Q: How does a nanobody grip a site where exposed aromatic rings sit among lysines and arginines? The target is an MmcQ/YjbR family DNA-binding protein from Lactobacillaceae.

Target sequence: MTRGELFAYLLNTYNVTPEFMWKRHPKYAVFRHPDNKKWFALVMNVDPLKVGINDSPNNEIEVLDVKMNPEEISILQKAAGFKPAYHMNKEHWISIILDQFTLGKIIPLIANSFELTM

Starting nanobody: EVQLVESGGGTVQPGGSLRLSCEVSGTTSDDITVGWDRQAPGKQRELVATILADGDIEYADSVKGRFAISRDKDKNTVYLEMNNLKPEDTAVYYCDVESFDEGSTRPGDSWGQGTQVTVSS

Modelled complex:
């Protein structure tokens, strides 16, 4: 899925909009709970090599970071389309290569992260 | 909140050496990018040296081979060893940080107040 599709889903479902917090990465987008300000998703355009992807035809790929239980991360981060968290804490966050998944696959991952950050 | 304290600036003659230090505090992230920018009078700020979050080091072409950046994670301090200094290195040197602090409401990019380096005969 694309970042535009993800942003639309987050707006429609969680009533949240992206926050752009880095001058050096103007497209990096944070999504947080309105009431407690905790981050539950981070969307980044990254060099595929930085996340261990050597065969991408693109200079940049979209990476979604979400919070997840450490036991689940230890298993899932080795599965196709998942990577150890880029930038975020690798014990509590996981990276998802966004274009390898449909919205239906992303929905439960976002919901889990949202619940963990309540 | 991230705080940056630069030190080590001063006046030296051409060919001299200085060591800049930047102490970084107020971040909870281990995965940060730290480095040095400089701004000479009447010029735009330019990147000098950076240690990326993954440990890769980048230098501006104008300082390659003369400057060395290093980091002591235990002290949260970044160093810039400046050797064979030239008059064109005269500038205010700023420590900069890019951090990913979960829950932060402040910009992820921070700069210090700067330290003056003057190279004059």

A: The rings offer nonpolar surface to cover, while the charged groups need polar partners or water. Initially, the binder's CDR3 lies along target M21 to H25 and reaches target R32, W39 and W93, while CDR2 pairs with target K50. Numbering is sequential along each chain, without an antibody scheme. All structures and effects here are computed, and none is confirmed by experiment.

Q: Take D54N in CDR2 with G103T and S104A in CDR3. Binder D54 pairs with target K50; the other two hydrogen-bond through their backbones to target R32, and 104 also to target W39.

A: Predicted binding is about the same, so the start remains the running best. N54 trades its salt bridge for contacts with target A85, H87 and K90, and T103 loses its bond. A104 keeps both, suggesting that they do not need the serine hydroxyl.

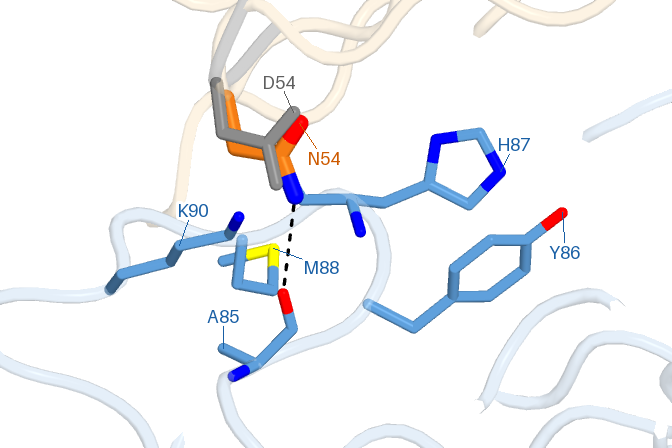
D54N near target A85, H87 and K90, with the old binder overlaid on the new pose; close-ups show old side chains gray, new ones orange and target residues blue. The close-ups each come from a single predicted structure, whose polar contacts are dashed; the text goes by what most predictions agree on, which may be fewer bonds.

Q: What about S29H in CDR1 with V97Q, F100Y and P107I in CDR3? Binder F100 rests against target W22, Y28 and H87; the others make little or no contact.

A: The modelled interface deteriorates sharply, and no reliable pose emerges. The contacts cannot show which mutation is responsible.

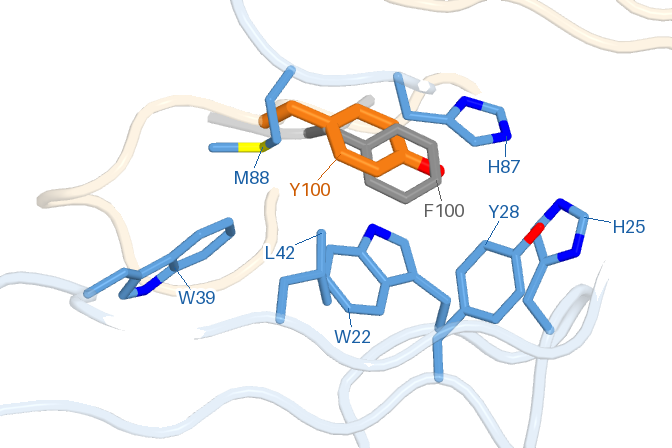
F100Y among target W22, Y28 and H87.

Q: And E98D, D101V and R106A? Binder E98 lies against target W22 and hydrogen-bonds to target H25, while D101 and R106 graze target W39 and M21.

A: These are expected to hurt. D98 keeps its partners and adds a salt bridge to target R24, and the other two remain peripheral. However, binder D31 leaves target H87 and binder D54 leaves target K50. The contacts give no clear cause.

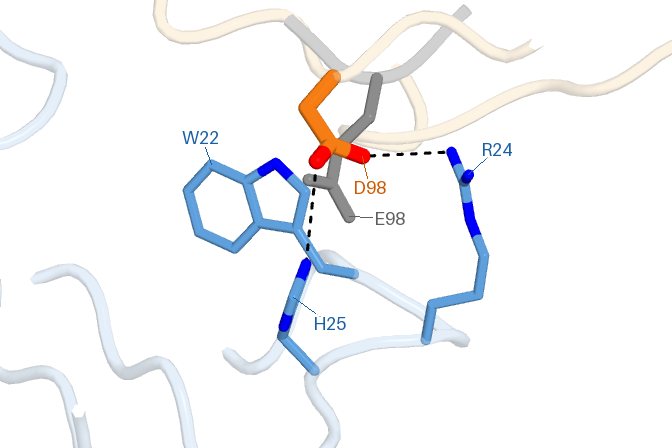
E98D beside target W22, R24 and H25.

Q: Suppose the candidate has E98Y, G103V and P107W, altering that same glutamate, the glycine bonded to target R32 and a proline skimming target M21.

A: The modelled interface holds roughly steady, and the start is retained. W107 covers target M21, W22 and K23, and Y98 leans on target H25, but the hydrogen bonds from 98 and 103 disappear. Gains and losses may cancel.

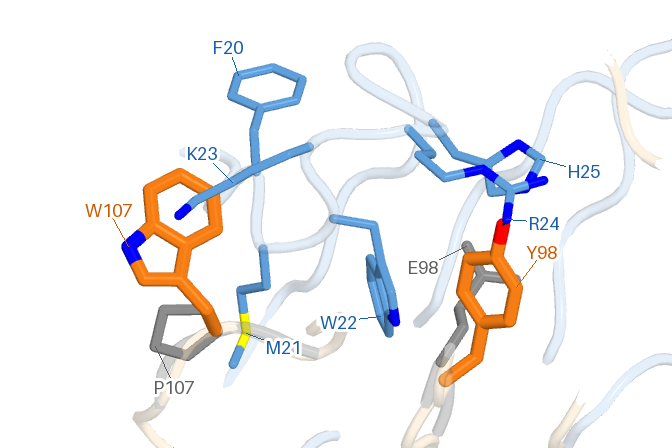
E98Y and P107W along target M21 to H25.

Q: How do D54E, D101E, S104P and P107I fare? Binder D54 pairs with target K50, S104 bonds to target R32 and W39, and the others are marginal contacts.

A: Predicted binding is weaker. E54 keeps the salt bridge and E101 and I107 stay marginal, but P104 loses both backbone bonds. Proline lacks an amide hydrogen and restricts the backbone, which may contribute.

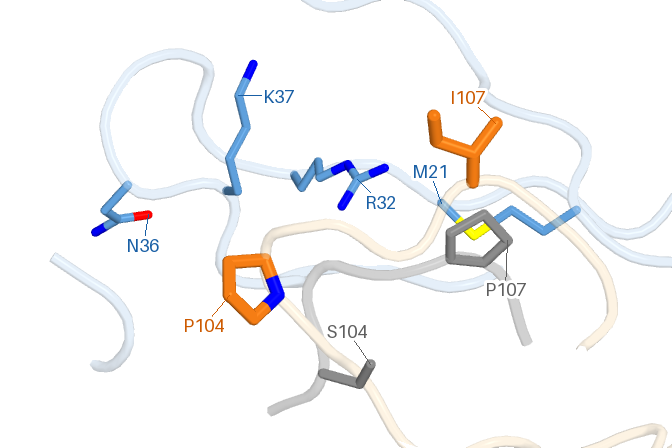
S104P and P107I near target M21, R32 and K37, with the old binder overlaid on the new pose.

Q: Consider D96Y, E98L, E102A and R106G, all in CDR3. Binder D96 pairs with target R24, and E98 contacts target W22 and H25. E102 pairs with target K67 and touches target M88 and W93, while R106 brushes target M21.

A: The modelled interface improves, making this the running best. Y96 lies against target R24, L98 against target W22 and A102 against target W39; G106 stays peripheral. Binder F100 also reaches target L42 and M88, and binder E58 replaces D54 at target K50. Shedding charges beside aromatic rings plausibly lowers the cost of displacing water, though no mutation can be credited alone.

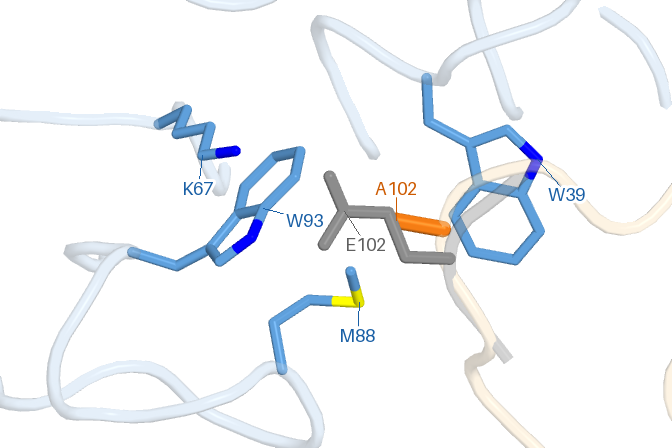
E102A among target W39, K67, M88 and W93.

Q: From there, what of Y96F, F100V, G103L and G106K? Binder Y96 covers target R24, F100 fills the patch around target W22 and Y28, and both glycines touch only lightly.

A: They are expected to hurt badly, with no dependable pose. Valine may underfill the patch, and replacing glycines may strain the loop.

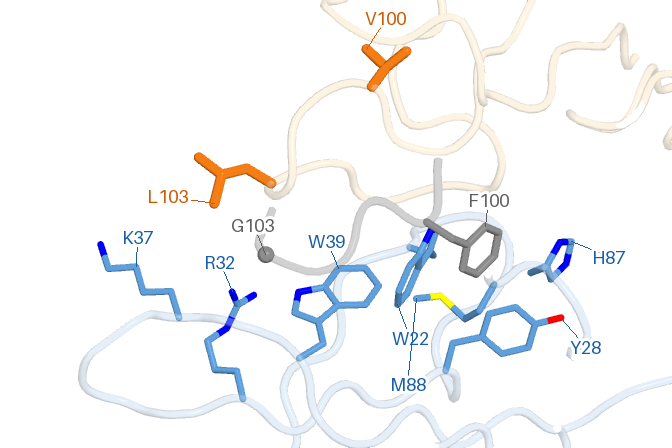
F100V and G103L near target W22, Y28 and R32, overlaid on the earlier pose.

Q: What happens with D101Y, T105D and D109G? Binder D101 grazes target W39, and T105 rests on target K37. D109 lies against target W22 and K23 and hydrogen-bonds to the backbone of target K23 and R24.

A: Predicted binding is much weaker, and placement is uncertain. A carboxylate suits exposed backbone amides, so losing D109 is one possible cause.

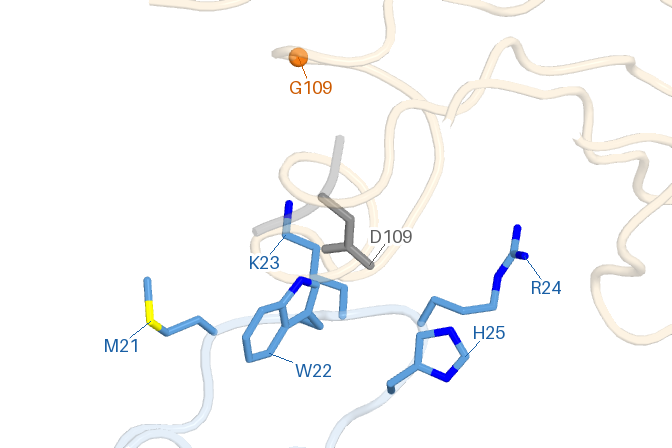
D109G beside target W22, K23 and R24, overlaid on the earlier pose.

Q: Take D54G, L98F, S99P and G108P. Binder D54 skims target K90, and L98 touches target W22. The backbones of S99 and G108 bond to that tryptophan, and G108 also to target M21.

A: The modelled interface deteriorates greatly. G54 bonds to the backbone of target H87, F98 adds target H25 and P99 keeps its bond. P108 loses both of its bonds, so disrupted backbone pairing may matter.

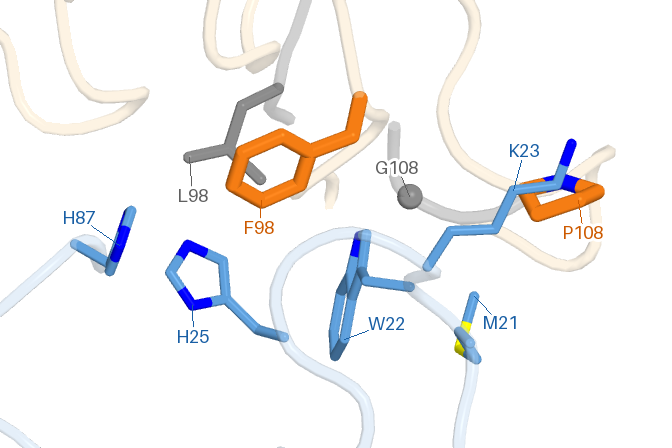
L98F and G108P near target M21, W22 and H25.

Q: And E58I, L98F and S99F? Binder E58 in CDR2 pairs with target K50, while the other two contact target W22.

A: This combination is expected to hurt. F98 again reaches target H25 and F99 keeps the backbone bond, but I58 has no lasting partner. The added rings apparently do not offset the lost salt bridge.

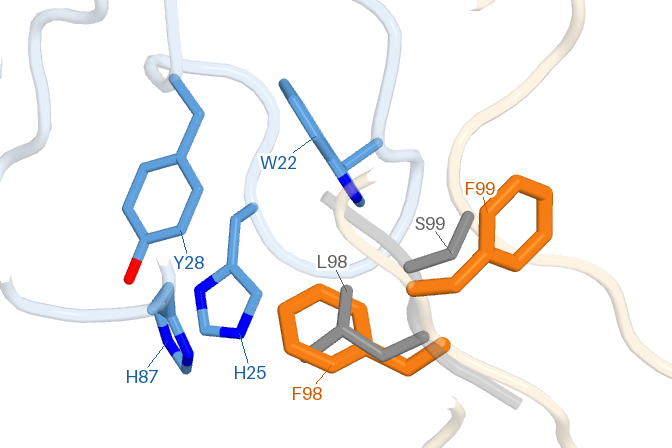
L98F and S99F near target W22, H25 and Y28.

Q: What about Y96H, S99N, F100Y and A102M? The old residues meet target R24, W22, the patch around Y28, and W39, respectively.

A: Predicted binding is far weaker. Without a trustworthy pose, the cause remains unresolved.

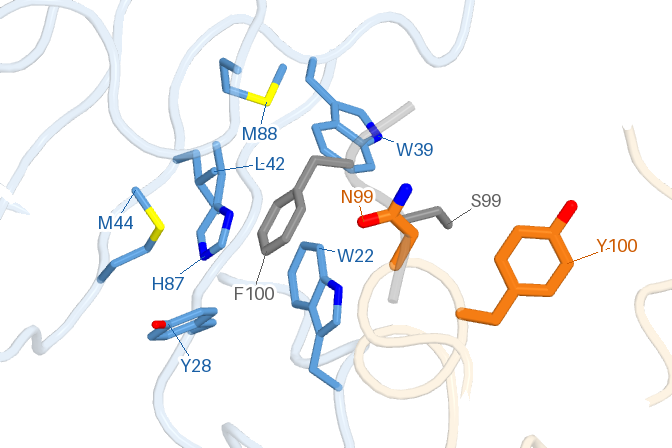
F100Y and S99N near target W22, Y28 and H87, overlaid on the earlier pose.

Q: Suppose we have D54Y, A102R, G103I and T105E. Binder A102 touches target W39 and T105 target K37, while D54 and G103 make only glancing contacts.

A: The modelled interface deteriorates despite new contacts. Y54 meets target M88 and N89, R102 bonds to the backbone of target W39 and reaches target M88 and W93, and I103 meets target K38. E105 stays on target K37. An arginine may be unwelcome in such positive surroundings.

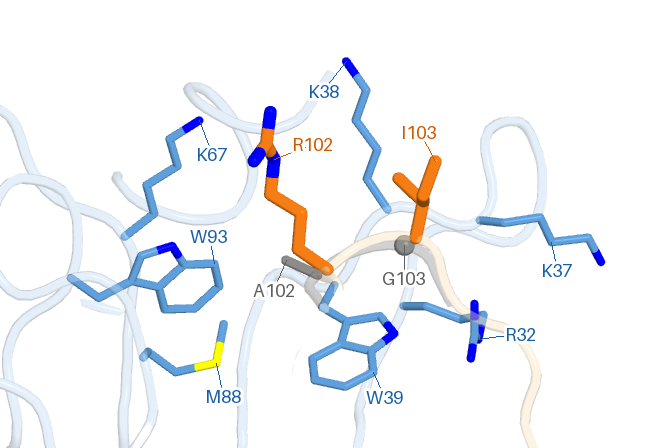
A102R and G103I near target K38, W39, K67 and W93.

Q: How about L98A, F100Y and G108N? Binder L98 touches target W22, F100 contacts target W22, Y28, L42, H87 and M88, and G108 bonds to target M21 and W22.

A: Predicted binding is stronger, and this becomes the running best. A98 largely withdraws. Y100 gives up target L42 and M88 but keeps the three rings and hydrogen-bonds to target H87. N108 retains the backbone bond to target M21 and lies against it and target W22. Elsewhere, binder G103 regains target R32 and binder E58 bonds to target Y86. F100Y also appeared in two poorly faring candidates, so any benefit seems to depend on its neighbours.

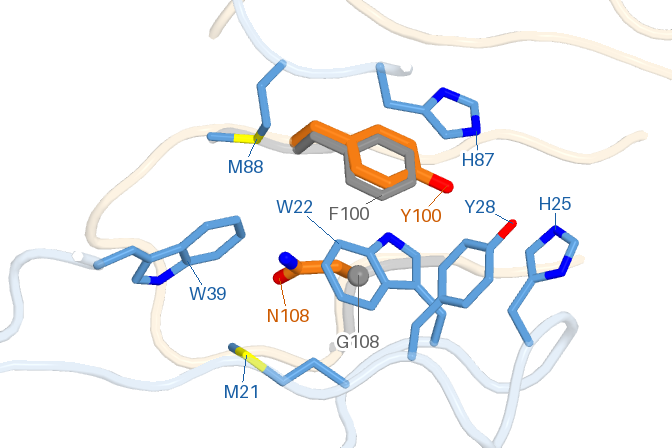
F100Y and G108N near target M21, W22, Y28 and H87.

Q: On that background, what do T33W, Y96T and D101N do? Binder T33 in CDR1 brushes target H87, Y96 covers target R24, and D101 grazes target W39.

A: They are expected to hurt considerably, and the pose changes. W33 occupies target W22, Y28, L42 and M88, T96 loses contact, and N101 skims target K38. The tryptophan may compete with binder Y100 for the same patch.

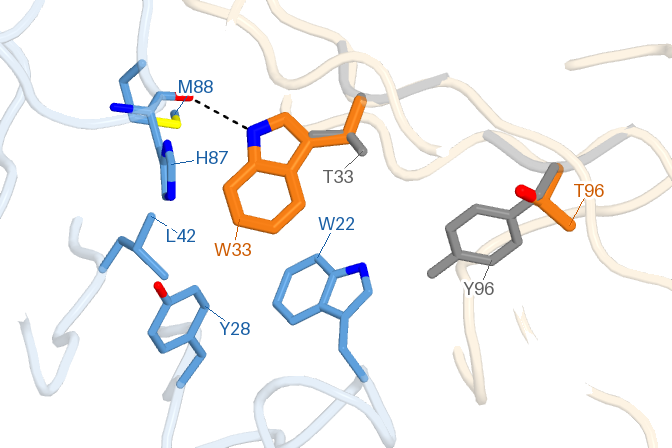
T33W and Y96T with target W22, Y28 and H87, the old binder overlaid on the new pose.

Q: Consider S99L, N108K and D109Q, whose original residues all hydrogen-bond along target M21 to R24.

A: The modelled interface deteriorates severely, leaving no credible pose. Removing an acid and adding a lysine probably suits the nearby target K23 and R24 poorly.

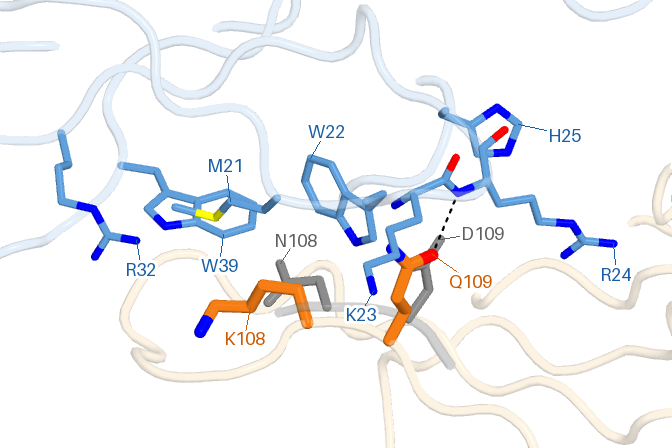
D109Q and N108K along target M21 to R24.

Q: What of D101S, A102S, N108E and D109L? The first two sit by target W39, with A102 also on target W93; the others bond along target M21 to R24.

A: Predicted binding is much weaker, with no settled placement. Leucine cannot accept hydrogen bonds as aspartate does, and an acid next door evidently does not rescue this combination.

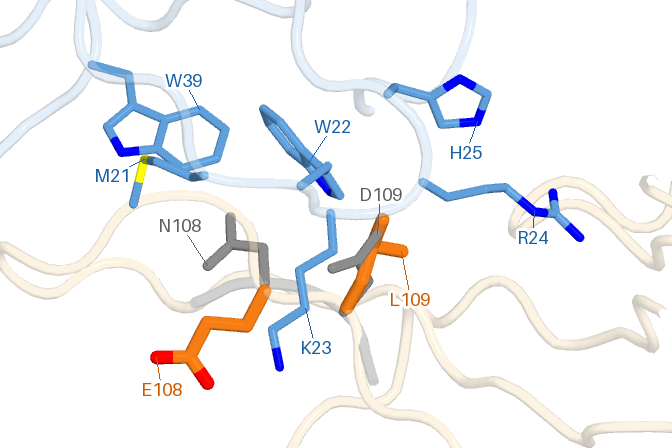
D109L and N108E along target M21 to R24, overlaid on the earlier pose.

Q: And S99M, Y100P, G103F and T105Y? Binder S99 bonds to target W22, Y100 sits among the target's rings, G103 bonds to target R32, and T105 skims target K37.

A: These are expected to hurt greatly, and the pose is unreliable. Proline removes the central aromatic ring, while bulky neighbours may distort CDR3.

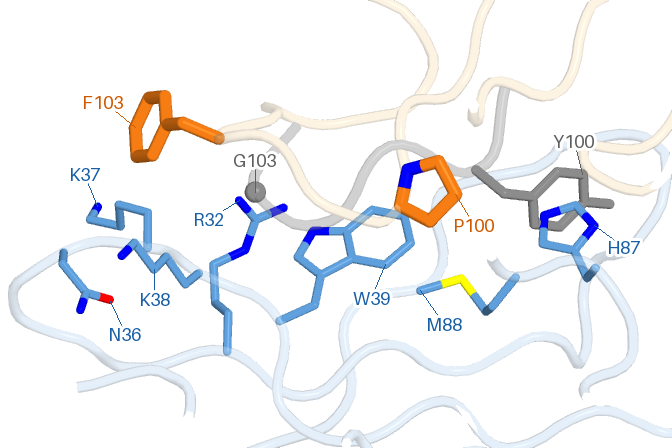
Y100P and G103F near target R32, W39 and H87.

Q: Take D54E, S104G, P107Y and D109R. Binder D54 now pairs with target K90, S104 bonds to target R32 and W39, P107 brushes target M21, and D109 holds the backbone of target K23 and R24.

A: The modelled interface deteriorates markedly, with no convincing pose. Reversing the charge beside two basic target residues is a plausible reason.

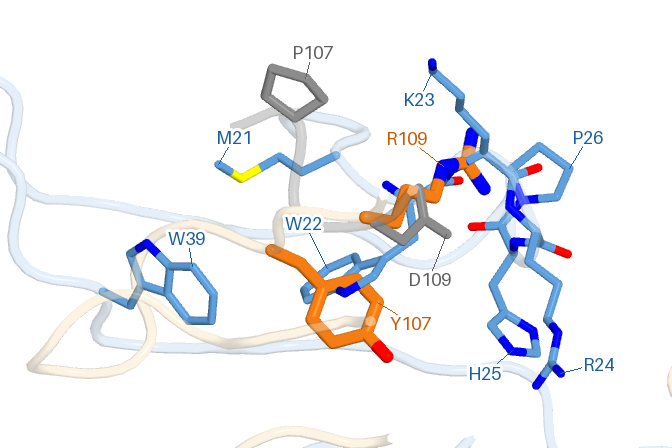
D109R and P107Y near target M21, K23 and R24, overlaid on the earlier pose.

Q: How do Y96W, S104F, G106N and N108D fare? Binder Y96 covers target R24, S104 bonds to target R32 and W39, and G106 and N108 adjoin target M21.

A: Predicted binding is far weaker. Larger side chains might crowd the loop, but no secure pose exists to check this.

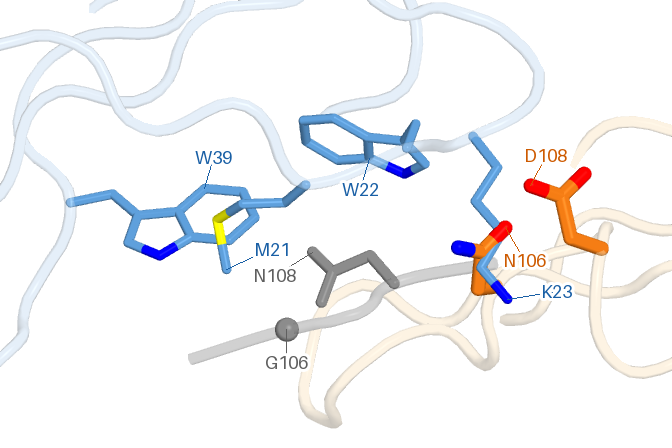
N108D and G106N near target M21, W22 and K23, overlaid on the earlier pose.

Q: Which design is best overall?

A: The one carrying D96Y, E98A, F100Y, E102A, R106G and G108N. Its modelled interface is confident, and predicted binding is much stronger than at the start.

Final nanobody: EVQLVESGGGTVQPGGSLRLSCEVSGTTSDDITVGWDRQAPGKQRELVATILADGDIEYADSVKGRFAISRDKDKNTVYLEMNNLKPEDTAVYYCYVASYDAGSTGPNDSWGQGTQVTVSS

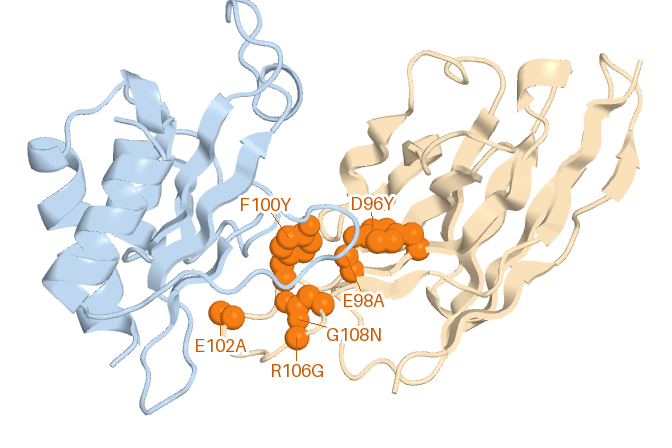
The final complex, with the target pale blue, the binder pale orange and side chains that differ from the start as orange spheres.

Q: What does this target want from a binder?

A: The predictions favor an aromatic ring at binder 100 among target W22, Y28 and H87, tyrosine at 96 against target R24, and alanine at 102 against target W39 and W93. Binder 98 can be small. They also favor a CDR3 whose backbone bonds to the target at 99, 103, 104 and 108, with asparagine at 108 covering target M21 and W22.

Acids appear most useful in particular places: binder D109 at the backbone of target K23 and R24, E58 at target K50, D54 at target K90 and framework D37 at target R24. Every candidate replacing D109 fares far worse in the predictions, though it never changes alone.

The predictions discourage new positive charges in CDR3, prolines at 100, 104 or 108, and a bulky residue at 33 competing for the aromatic patch. Since all mutations come in groups, these preferences are inferences, and extra contacts alone do not promise stronger predicted binding.